The target is a DUF4326 domain-containing protein.

Target sequence: MSDQNRTNRRRRERLQKAIHRAGFFQARDRACLLAQTFGADKELINAIREMEPIDRSATVTIAAVTEPVRLQLARSKGFNLQRHSIEANGLSAVNVARPSRYGNPVTEQDFLELQAIWKEMGRKPIEGPWQQHAVRCFDAWLGGEFAELGKPPTAAEIRRDLKGKNLACWCKPGDPCHADILLEIANGPDTANDIAGRRC

Starting minibinder sequence: DDDDEEEEEEEYMEEYFFLAQIVARKIEKEAERLLKKAKSRKSKEEIIRRAAEKLERVFERMQEKMEEFLEALESQ

Structure prediction before any mutation:
């Protein structure tokens, strides 16, 4: 859980460093070629060749490499969401589980009741995890098609309240969760944040 | 592929109807909850009327989506 988030962050950091180093070495080699072409003395060419890249990992803006993630809430003694969130990637957290206004209005109980109705009608069981269906309900609810469940937050409200923050809910890591949709809307490009442009 | 897009639309429509059934059930449950607390016949009748109106709108929306889907298929 938090180990997986830590591993993913380390992978991103290594990739960023590798890209930066590759660009530096390409620039150094080009400078050496230019210096050779224009007859620079051997001492200057050697000085260029011996240059080392500036370690940008210490000066890179953390916001550029720190991606907000989903966190699992816990009931264990001593659990503190903000501490857990800071330990994960340095970002603060928002709880988006019900009864938060950002909670999913569709619950596991709704799914269980629908499944029981289908069984009594002689229909096949509903395929797939209920969380996947609940996430689709949440996506549709954000689009305004099911305002009977309450007024959904707008894309602007989601971005205002949730951008740059880890989002916490009870869902197990790996399960489909409405928090993933909120992360995408809050932190994606402006065109991706337009709920009207999202697929219903 | 055009065939793949048509299958995606059919799956979306089936999922849309699944979601509408969940919404309808939630409307019914809220009405049942209110009916248990209602004190007068007129209050109960109003609760049922409002629930019926909400259910009708959900099914009207389902009809509109079905018509849009069928038009898209026919127009190619």
């Amino acid at each position: 859980m938090s180990d997986q988030n830590r591993t993913n962050r380390r992978r991103r950091e290594r990739l960023q460093k590798a890209i930066h180093r590759a660009g530096f070495f390409q620039a150094r080699d080009r400078a050496c070629l230019l210096a050779q072409t224009f007859g620079a003395d051997k001492e200057l060419i050697n000085a260029i060749r011996e240059m080392e890249p500036i370690d940008r990992s210490a000066t890179v803006t953390i916001a550029a490499v720190t991606e907000p993630v989903r966190l699992q809430l816990a009931r264990s003694k001593g659990f503190n969401l903000q501490r857990h969130s800071i330990e994960a990637n340095g970002l603060s957290a928002v709880n988006v589980a019900r009864p938060s206004r950002y909670g999913n209005p569709v619950t596991e109980q709704d799914f269980l009741e629908l499944q029981a109705i289908w069984k009594e009608m002689g229909r096949k069981p509903i395929e797939g995890p209920w969380q996947q269906h609940a996430v689709r309900c949440f996506d549709a609810w954000l689009g305004g098609e099911f305002a009977e469940l309450g007024k959904p937050p707008t894309a602007a409200e989601i971005r205002r309240d949730l951008k740059g923050k880890n989002l916490a809910c009870w869902c197990k890591p790996g399960d489909p969760c409405h928090a993933d949709i909120l992360l995408e809307i809050a932190n994606g490009p402006d065109t991706a944040n337009d709920i009207a442009g999202r697929r219903c | 592929d055009d065939d793949d897009e048509e299958e995606e639309e059919e799956e979306y429509m089936e999922e849309y109807f699944f979601l509408a059934q969940i919404v309808a059930r939630k409307i019914e449950k809220e009405a049942e909850r209110l009916l248990k607390k209602a004190k007068s016949r007129k209050s109960k009748e109003e609760i049922i009327r409002r629930a019926a109106e909400k259910l009708e709108r959900v099914f009207e929306r389902m009809q509109e989506k079905m018509e849009e889907f069928l038009e898209a298929l026919e127009s190619q």

Every structure and every judgment of binding here comes from computation, and none from measurement.

## Trial 1: Positions 12, 23 and 64

The starting design, which the model cannot place confidently on the target, is the first parent sequence. The binder edits are Tyr12 to Glu, Val23 to Ala and Glu64 to Lys. Predicted binding is about the same, and the edits are dropped. Ala23 rests against target Leu149 with no evident benefit, while Glu12 and Lys64 find no steady partner.

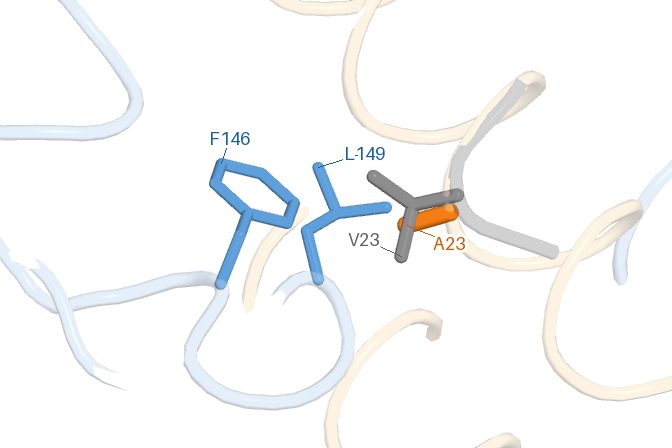
Val23 to Ala near target Phe146 and Leu149, with the old binder laid onto the new pose, the old side chain gray, the new one orange and the target blue. Throughout, dashed lines are the polar contacts of just the one model drawn; the text follows the consensus of the predictions, so the two can differ.

## Trial 2: Positions 12, 15, 20 and 54

Four binder residues without established contacts change: Tyr12 to Arg, Glu15 to Arg, Ala20 to Gln and Lys54 to Gln. By the model, the variant is about as likely to bind as before. The added positive charge brings no reliable pose, and the parent sequence stands.

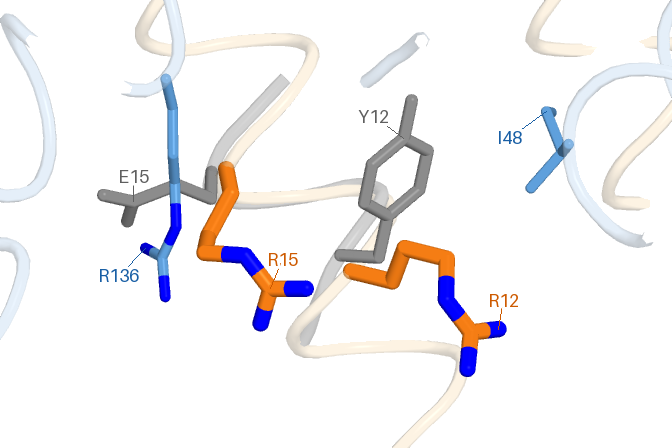
Glu15 to Arg and Tyr12 to Arg with target Ile48 and Arg136, the old binder overlaid on the new pose.

## Trial 3: Position 61

The edit is Arg61 to Lys, in the binder's second helix, where no contacts can yet be assigned. Predicted binding hardly moves, so Arg61 stays. Exchanging one positive side chain for another leaves the placement uncertain.

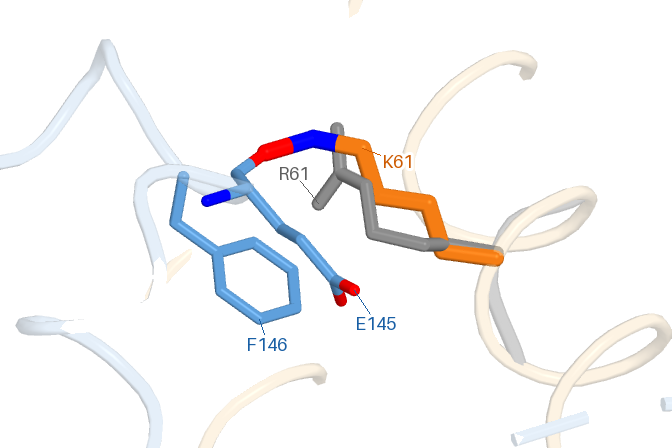
Arg61 to Lys near target Glu145 and Phe146, the old binder overlaid on the new pose.

## Trial 4: Position 23

Val23 to Ala is now made alone, in the first helix of the still unplaced binder. It has little effect on predicted binding and is not kept. No dependable pose emerges, so this edit alone does not reproduce the contact seen in trial 1.

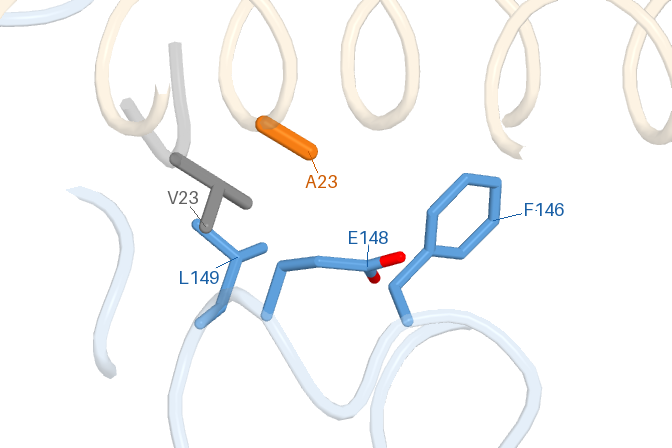
Val23 to Ala with target Phe146, Glu148 and Leu149.

## Trial 5: Position 21

The edit is Gln21 to Met, at another first-helix position with no defined partner. It is predicted to boost binding greatly and enters the parent sequence. The binder now takes a definite pose, with Met21 against Leu114 in a target helix. Methionine has roughly the reach of glutamine without the polar amide, so it probably covers this nonpolar surface at a lower cost in lost hydration.

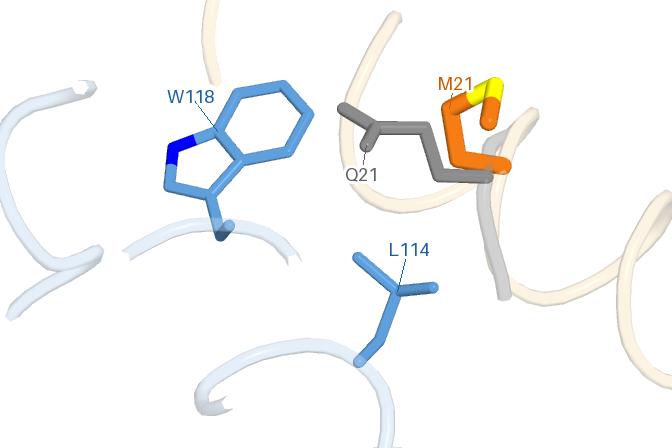
Gln21 to Met beside target Leu114 and Trp118, the old binder overlaid on the new pose.

## Trial 6: Positions 16, 26 and 65

The binder receives Tyr16 to Asp, Lys26 to Arg and Lys65 to Tyr. Tyr16 hydrogen-bonds to target Glu145 and lies against target Phe146, while Lys65 only grazes that glutamate. Lys26 engages the target through a hydrogen bond to the Pro105 backbone, a salt bridge with Asp110 and packing against Leu149.

The model finds the variant far less likely to bind, and it is discarded. In a shifted pose, Arg26 keeps the lysine's partners and Tyr65 takes up those of Tyr16, but Asp16 merely brushes target Ala140. Losing the ring at position 16 may be the main cost, though no edit is isolated.

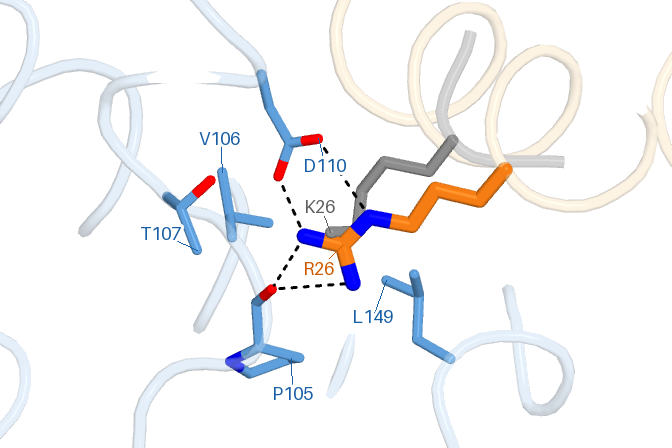
Lys26 to Arg among target Pro105, Val106, Asp110 and Leu149.

## Trial 7: Positions 4, 15, 20 and 65

This trial combines Asp4 to Glu, Glu15 to Asp, Ala20 to Tyr and Lys65 to Glu. Binder Glu15 hydrogen-bonds to target His133 and forms a salt bridge with target Arg136. Ala20 and Lys65 lightly touch target Phe146 and Glu145, respectively, and Asp4 has no regular contact.

Together the edits are predicted to diminish binding sharply, and none is kept. The pose becomes uncertain. Plausible causes include the shorter reach of Asp15, crowding by Tyr20 and repulsion between Glu65 and target Glu145.

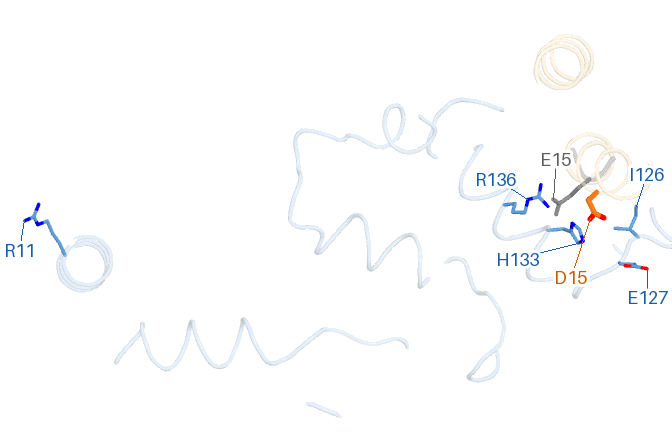
Glu15 to Asp with target Ile126, His133 and Arg136.

## Trial 8: Positions 7, 11, 22 and 26

The edits are Glu7 to Tyr, Glu11 to Ser, Ile22 to Val and Lys26 to Leu. Neither glutamate has a steady partner. Binder Ile22 sits against target Val106, Asp110 and Leu114, and Lys26 makes its polar links to target Pro105 and Asp110.

Binding becomes much less likely, by the model, and the parent sequence is retained. As the pose shifts, Tyr7 grazes target Lys124, Ser11 stays free and Val22 loses target Asp110. Leu26 meets target Pro105, Val106 and Leu149, but its side chain can form neither a hydrogen bond nor a salt bridge, which probably contributes to the loss.

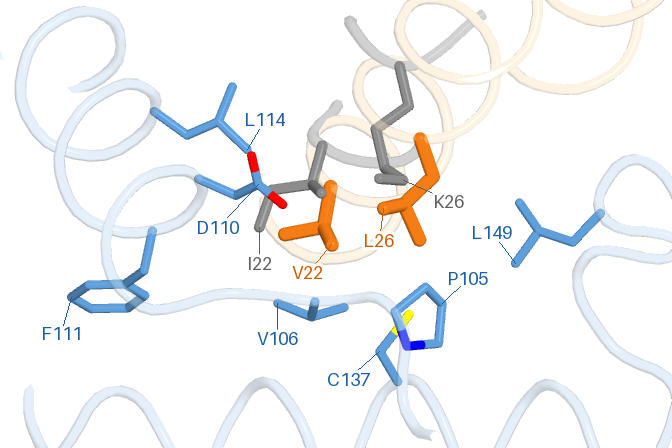
Lys26 to Leu and Ile22 to Val among target Pro105, Val106, Asp110, Leu114 and Leu149.

## Trial 9: Position 58

Val58 to Ile enlarges a residue of the binder's second helix that rests on target Glu148. The edit is predicted to boost binding and is carried forward. Ile58 has the same partner, but the pose adjusts: binder Met21 gains target Trp118 and Met121, while Ile22 leaves target Asp110. The extra carbon may act indirectly, seating the first helix better on the nonpolar patch.

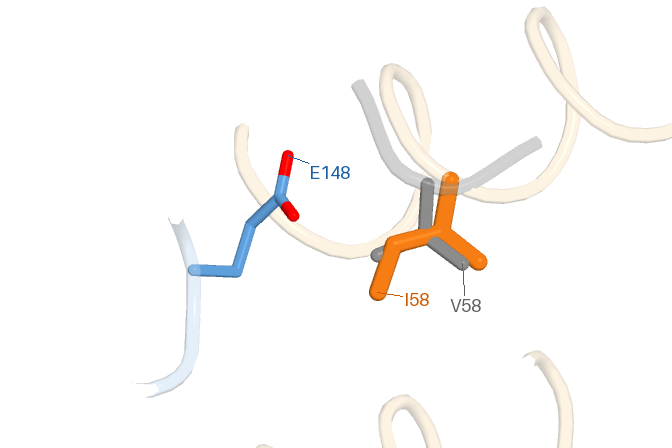
Val58 to Ile against target Glu148.

## Trial 10: Positions 15, 23 and 58

Glu15 to Asp is joined by Val23 to Ala and Ile58 to Glu. In the parent sequence, Glu15 holds target His133 and Arg136, Val23 lies on target Phe146 and Leu149, and Ile58 meets target Glu148.

The model predicts greatly diminished binding, and the set is rejected. No reliable pose remains. Glu58 would put a negative charge beside the target's glutamate, and the other edits shorten contacting side chains, so any of the three could be responsible.

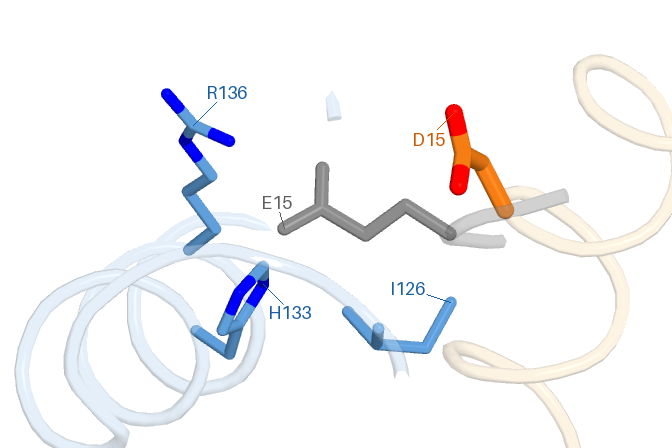
Glu15 to Asp near target Ile126, His133 and Arg136, the variant overlaid on the earlier pose.

## Trial 11: Position 20

Ala20 to Met lengthens a small binder residue that now packs against target Phe146. By the model, the variant is less likely to bind, so alanine stays. Met20 touches the same ring, but the binder shifts, and its Met21 loses target Trp118 and Met121. There seems to be too little room here for a long side chain without disturbing packing elsewhere.

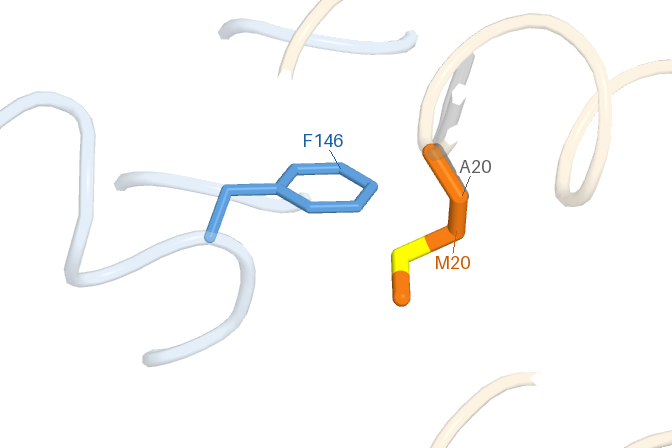
Ala20 to Met beside target Phe146.

## Trial 12: Position 23

Val23 to Ile adds a carbon where the binder meets target Phe146 and Leu149. This is predicted to diminish binding and is not adopted. Ile23 keeps both partners, yet the pose moves. Despite some gains elsewhere, binder Glu14, Glu15 and Ala20 lose packing against target Ile126, Arg136 and Phe146, respectively. Valine probably fills the available space already.

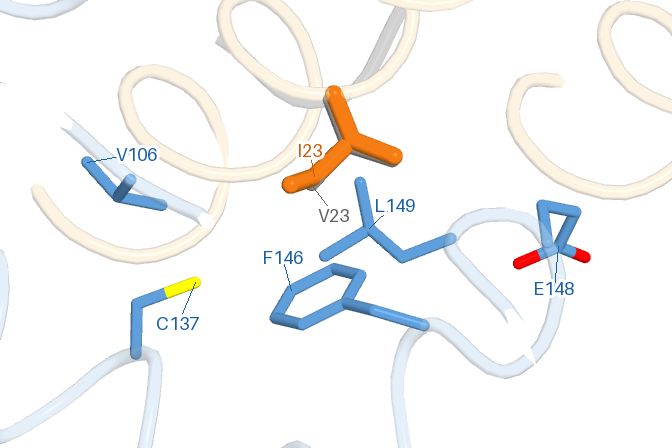
Val23 to Ile among target Val106, Cys137, Phe146, Glu148 and Leu149.

## Trial 13: Position 18

The edit is Phe18 to Met, at a binder ring surrounded by target Phe111, Leu114, Gln115, Trp118 and Ile126. The model rates binding as less likely, and Phe18 remains. In an altered pose, Met18 gains target His133 but gives up Phe111 and Gln115. A slender, flexible chain probably fills this partly aromatic site less well than a broad ring.

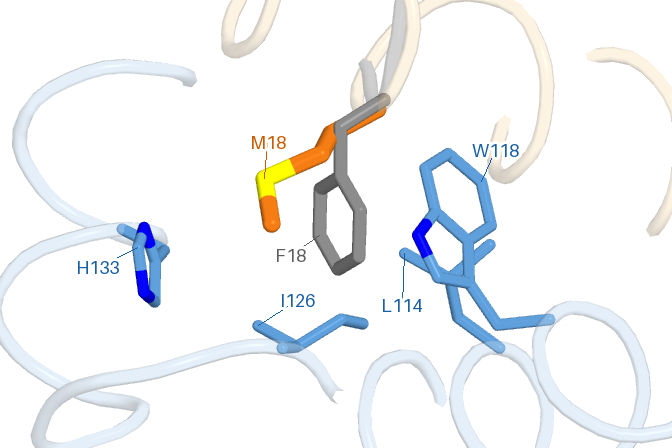
Phe18 to Met among target Leu114, Trp118, Ile126 and His133, the old binder overlaid on the new pose.

## Trial 14: Positions 17, 22 and 25

The binder takes Phe17 to Leu, Ile22 to Met and Arg25 to Asn. Phe17 skims target Trp118, Ile22 contacts target Val106 and Leu114, and Arg25 lies loosely by target Glu113, Leu114 and Ile117.

The combination is predicted to boost binding, and all three edits join the parent sequence. Leu17 remains peripheral, Met22 adds target Asp110, Phe111 and Cys137, and Asn25 hydrogen-bonds to target Glu113. Methionine's reach and the new hydrogen bond may outweigh the contacts lost as the pose shifts, although their shares cannot be separated.

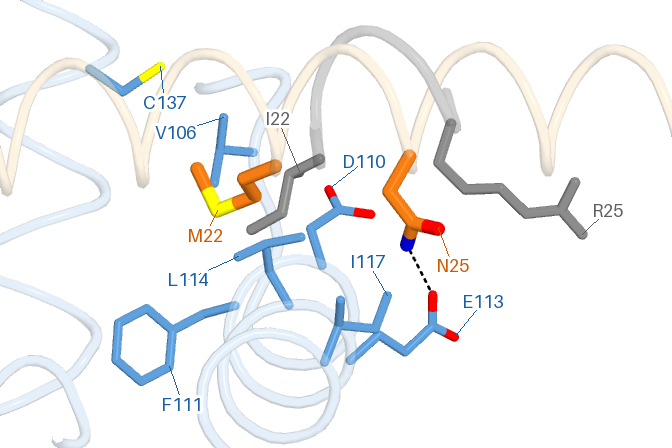
Ile22 to Met and Arg25 to Asn with target Val106, Asp110, Phe111, Glu113, Leu114 and Cys137.

## Trial 15: Positions 15, 17 and 61

The edits are Glu15 to Thr, Leu17 to Phe and Arg61 to Glu. Binder Glu15 still pairs with target His133 and Arg136, whereas Leu17 and Arg61 only brush target Trp118 and Glu145, respectively.

Diminished binding is predicted, and the parent sequence holds. The pose shifts, with Phe17 still marginal, Thr15 scarcely reaching the glutamate's partners and Glu61 close to target Glu148. A lost salt bridge and a new repulsion are the likely costs.

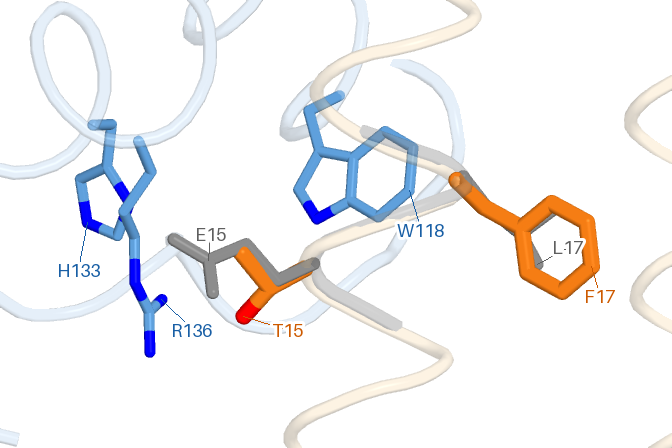
Glu15 to Thr and Leu17 to Phe near target Trp118, His133 and Arg136.

## Trial 16: Positions 14, 20 and 65

Glu14 to Tyr comes with Ala20 to Lys and Lys65 to Phe. Binder Glu14 leans on target Trp118 and forms a salt bridge with target Arg123. Ala20 meets target Phe146, and Lys65 grazes target Glu145.

By the model, this variant is far less likely to bind, and it is set aside. Tyr14 hydrogen-bonds to the target's Trp118 and Lys124 backbone, Lys20 keeps the alanine's partner, and Phe65 has none. Elsewhere, binder Asn25 loses target Glu113, and binder Lys54 and Arg57 lose target Glu148. Bulk at position 20 is a suspect, given trial 11, as is the lost charge at position 14.

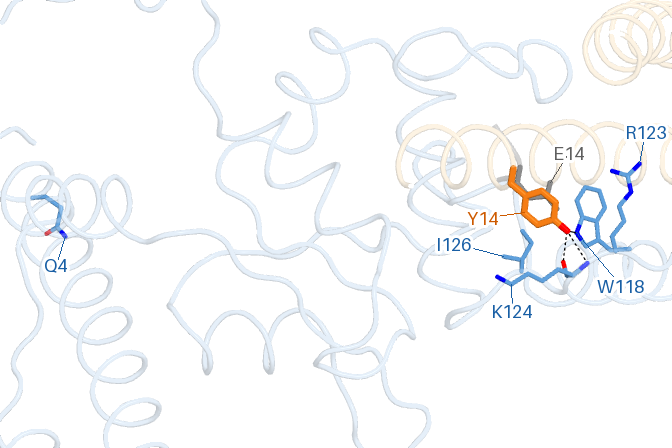
Glu14 to Tyr among target Trp118, Arg123, Lys124 and Ile126.

## Trial 17: Position 11

Glu11 to Asp shortens a binder side chain with no lasting target contact. Predicted binding is essentially unchanged, and Glu11 is retained. Asp11 is equally unengaged and carries the same charge, which probably explains the indifference.

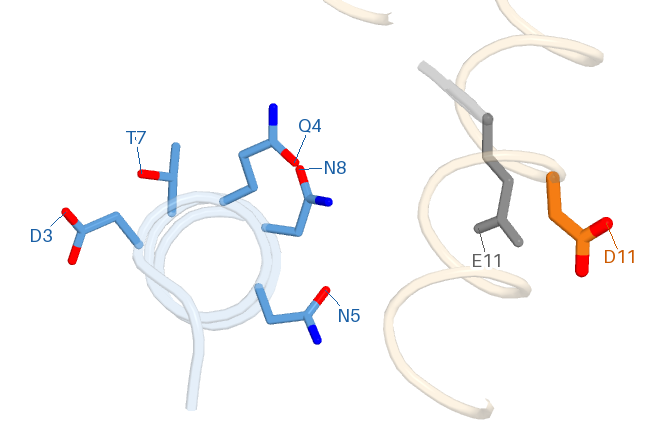
Glu11 to Asp with target Asp3, Gln4, Asn5, Thr7 and Asn8.

## Trial 18: Positions 12, 13, 19 and 52

The edits are Tyr12 to Glu, Met13 to Leu, Leu19 to His and Ala52 to Glu. Of these binder residues, only Leu19 steadily contacts the target, at His133, Cys137 and Phe146.

The model finds the variant more likely to bind, and all four edits are kept. His19 preserves the leucine's packing and hydrogen-bonds to target His133, while binder Glu15 loses its own hydrogen bond there. Glu52 grazes target Leu34, and Glu12 and Leu13 remain free. The shifted pose also pairs binder Glu6 with target Arg11 and restores the hydrogen bond from Tyr16 to target Glu145. Histidine may suit this partly polar site, but its effect is not isolated.

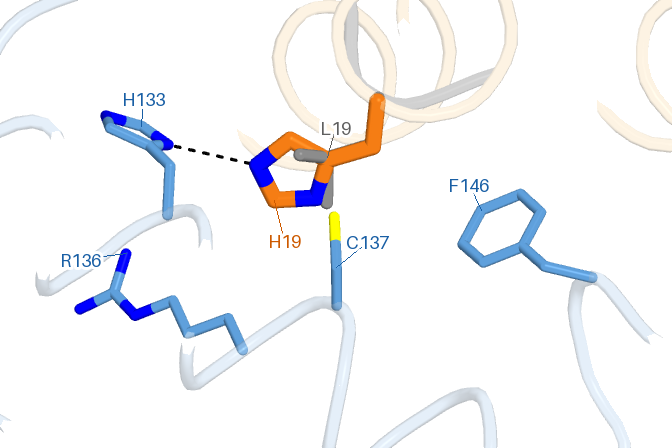
Leu19 to His among target His133, Arg136, Cys137 and Phe146, the old binder overlaid on the new pose.

## The resulting design

The best design is that of trial 18, which the model finds far more likely to bind than the start. It combines the edits of trials 5, 9, 14 and 18.

Final sequence: DDDDEEEEEEEELEEYLFHAMMVANKIEKEAERLLKKAKSRKSKEEIIRRAEEKLERIFERMQEKMEEFLEALESQ

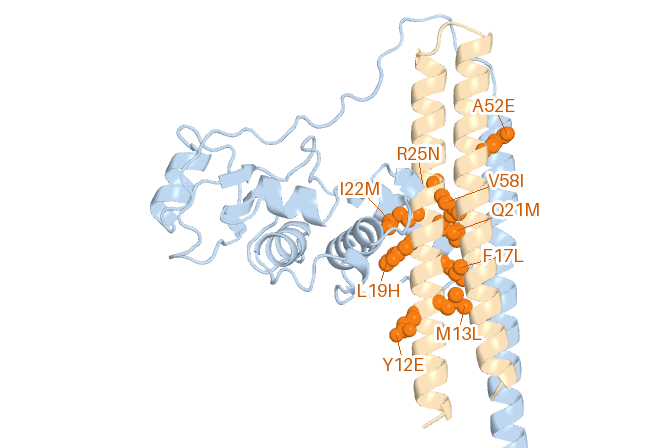
The whole final complex, with the target pale blue, the binder pale orange and side chains that differ from the start as orange spheres.

The predictions favor a nonpolar core on the binder's first helix, with Phe18, Met21 and Met22 gathered around target Leu114. Single edits support methionine over glutamine at 21 and an aromatic ring over methionine at 18. Beside target Phe146, they favor the small Ala20 and Val23 over larger replacements.

Around this core, the favored binder places polar groups against matching partners: Glu15 with target Arg136, Tyr16 with target Glu145, His19 with target His133, Asn25 with target Glu113, and Lys26 with target Asp110 and the Pro105 backbone. These preferences rest on combined edits and are less certain. On the second helix, Ile58 is preferred to valine against target Glu148, and Arg57 and Arg61 supply positive charge to that acidic loop. Binder Phe59, Met62, Met66 and Leu70 cover target Phe25, Ile19 and Leu15, though no trial tests them.

The predictions argue against added bulk at binder positions 20 and 23 and, more tentatively, against shortening Glu15, removing the ring at 16 or the charge at 26, and placing acids at 58 or 61 opposite target Glu148.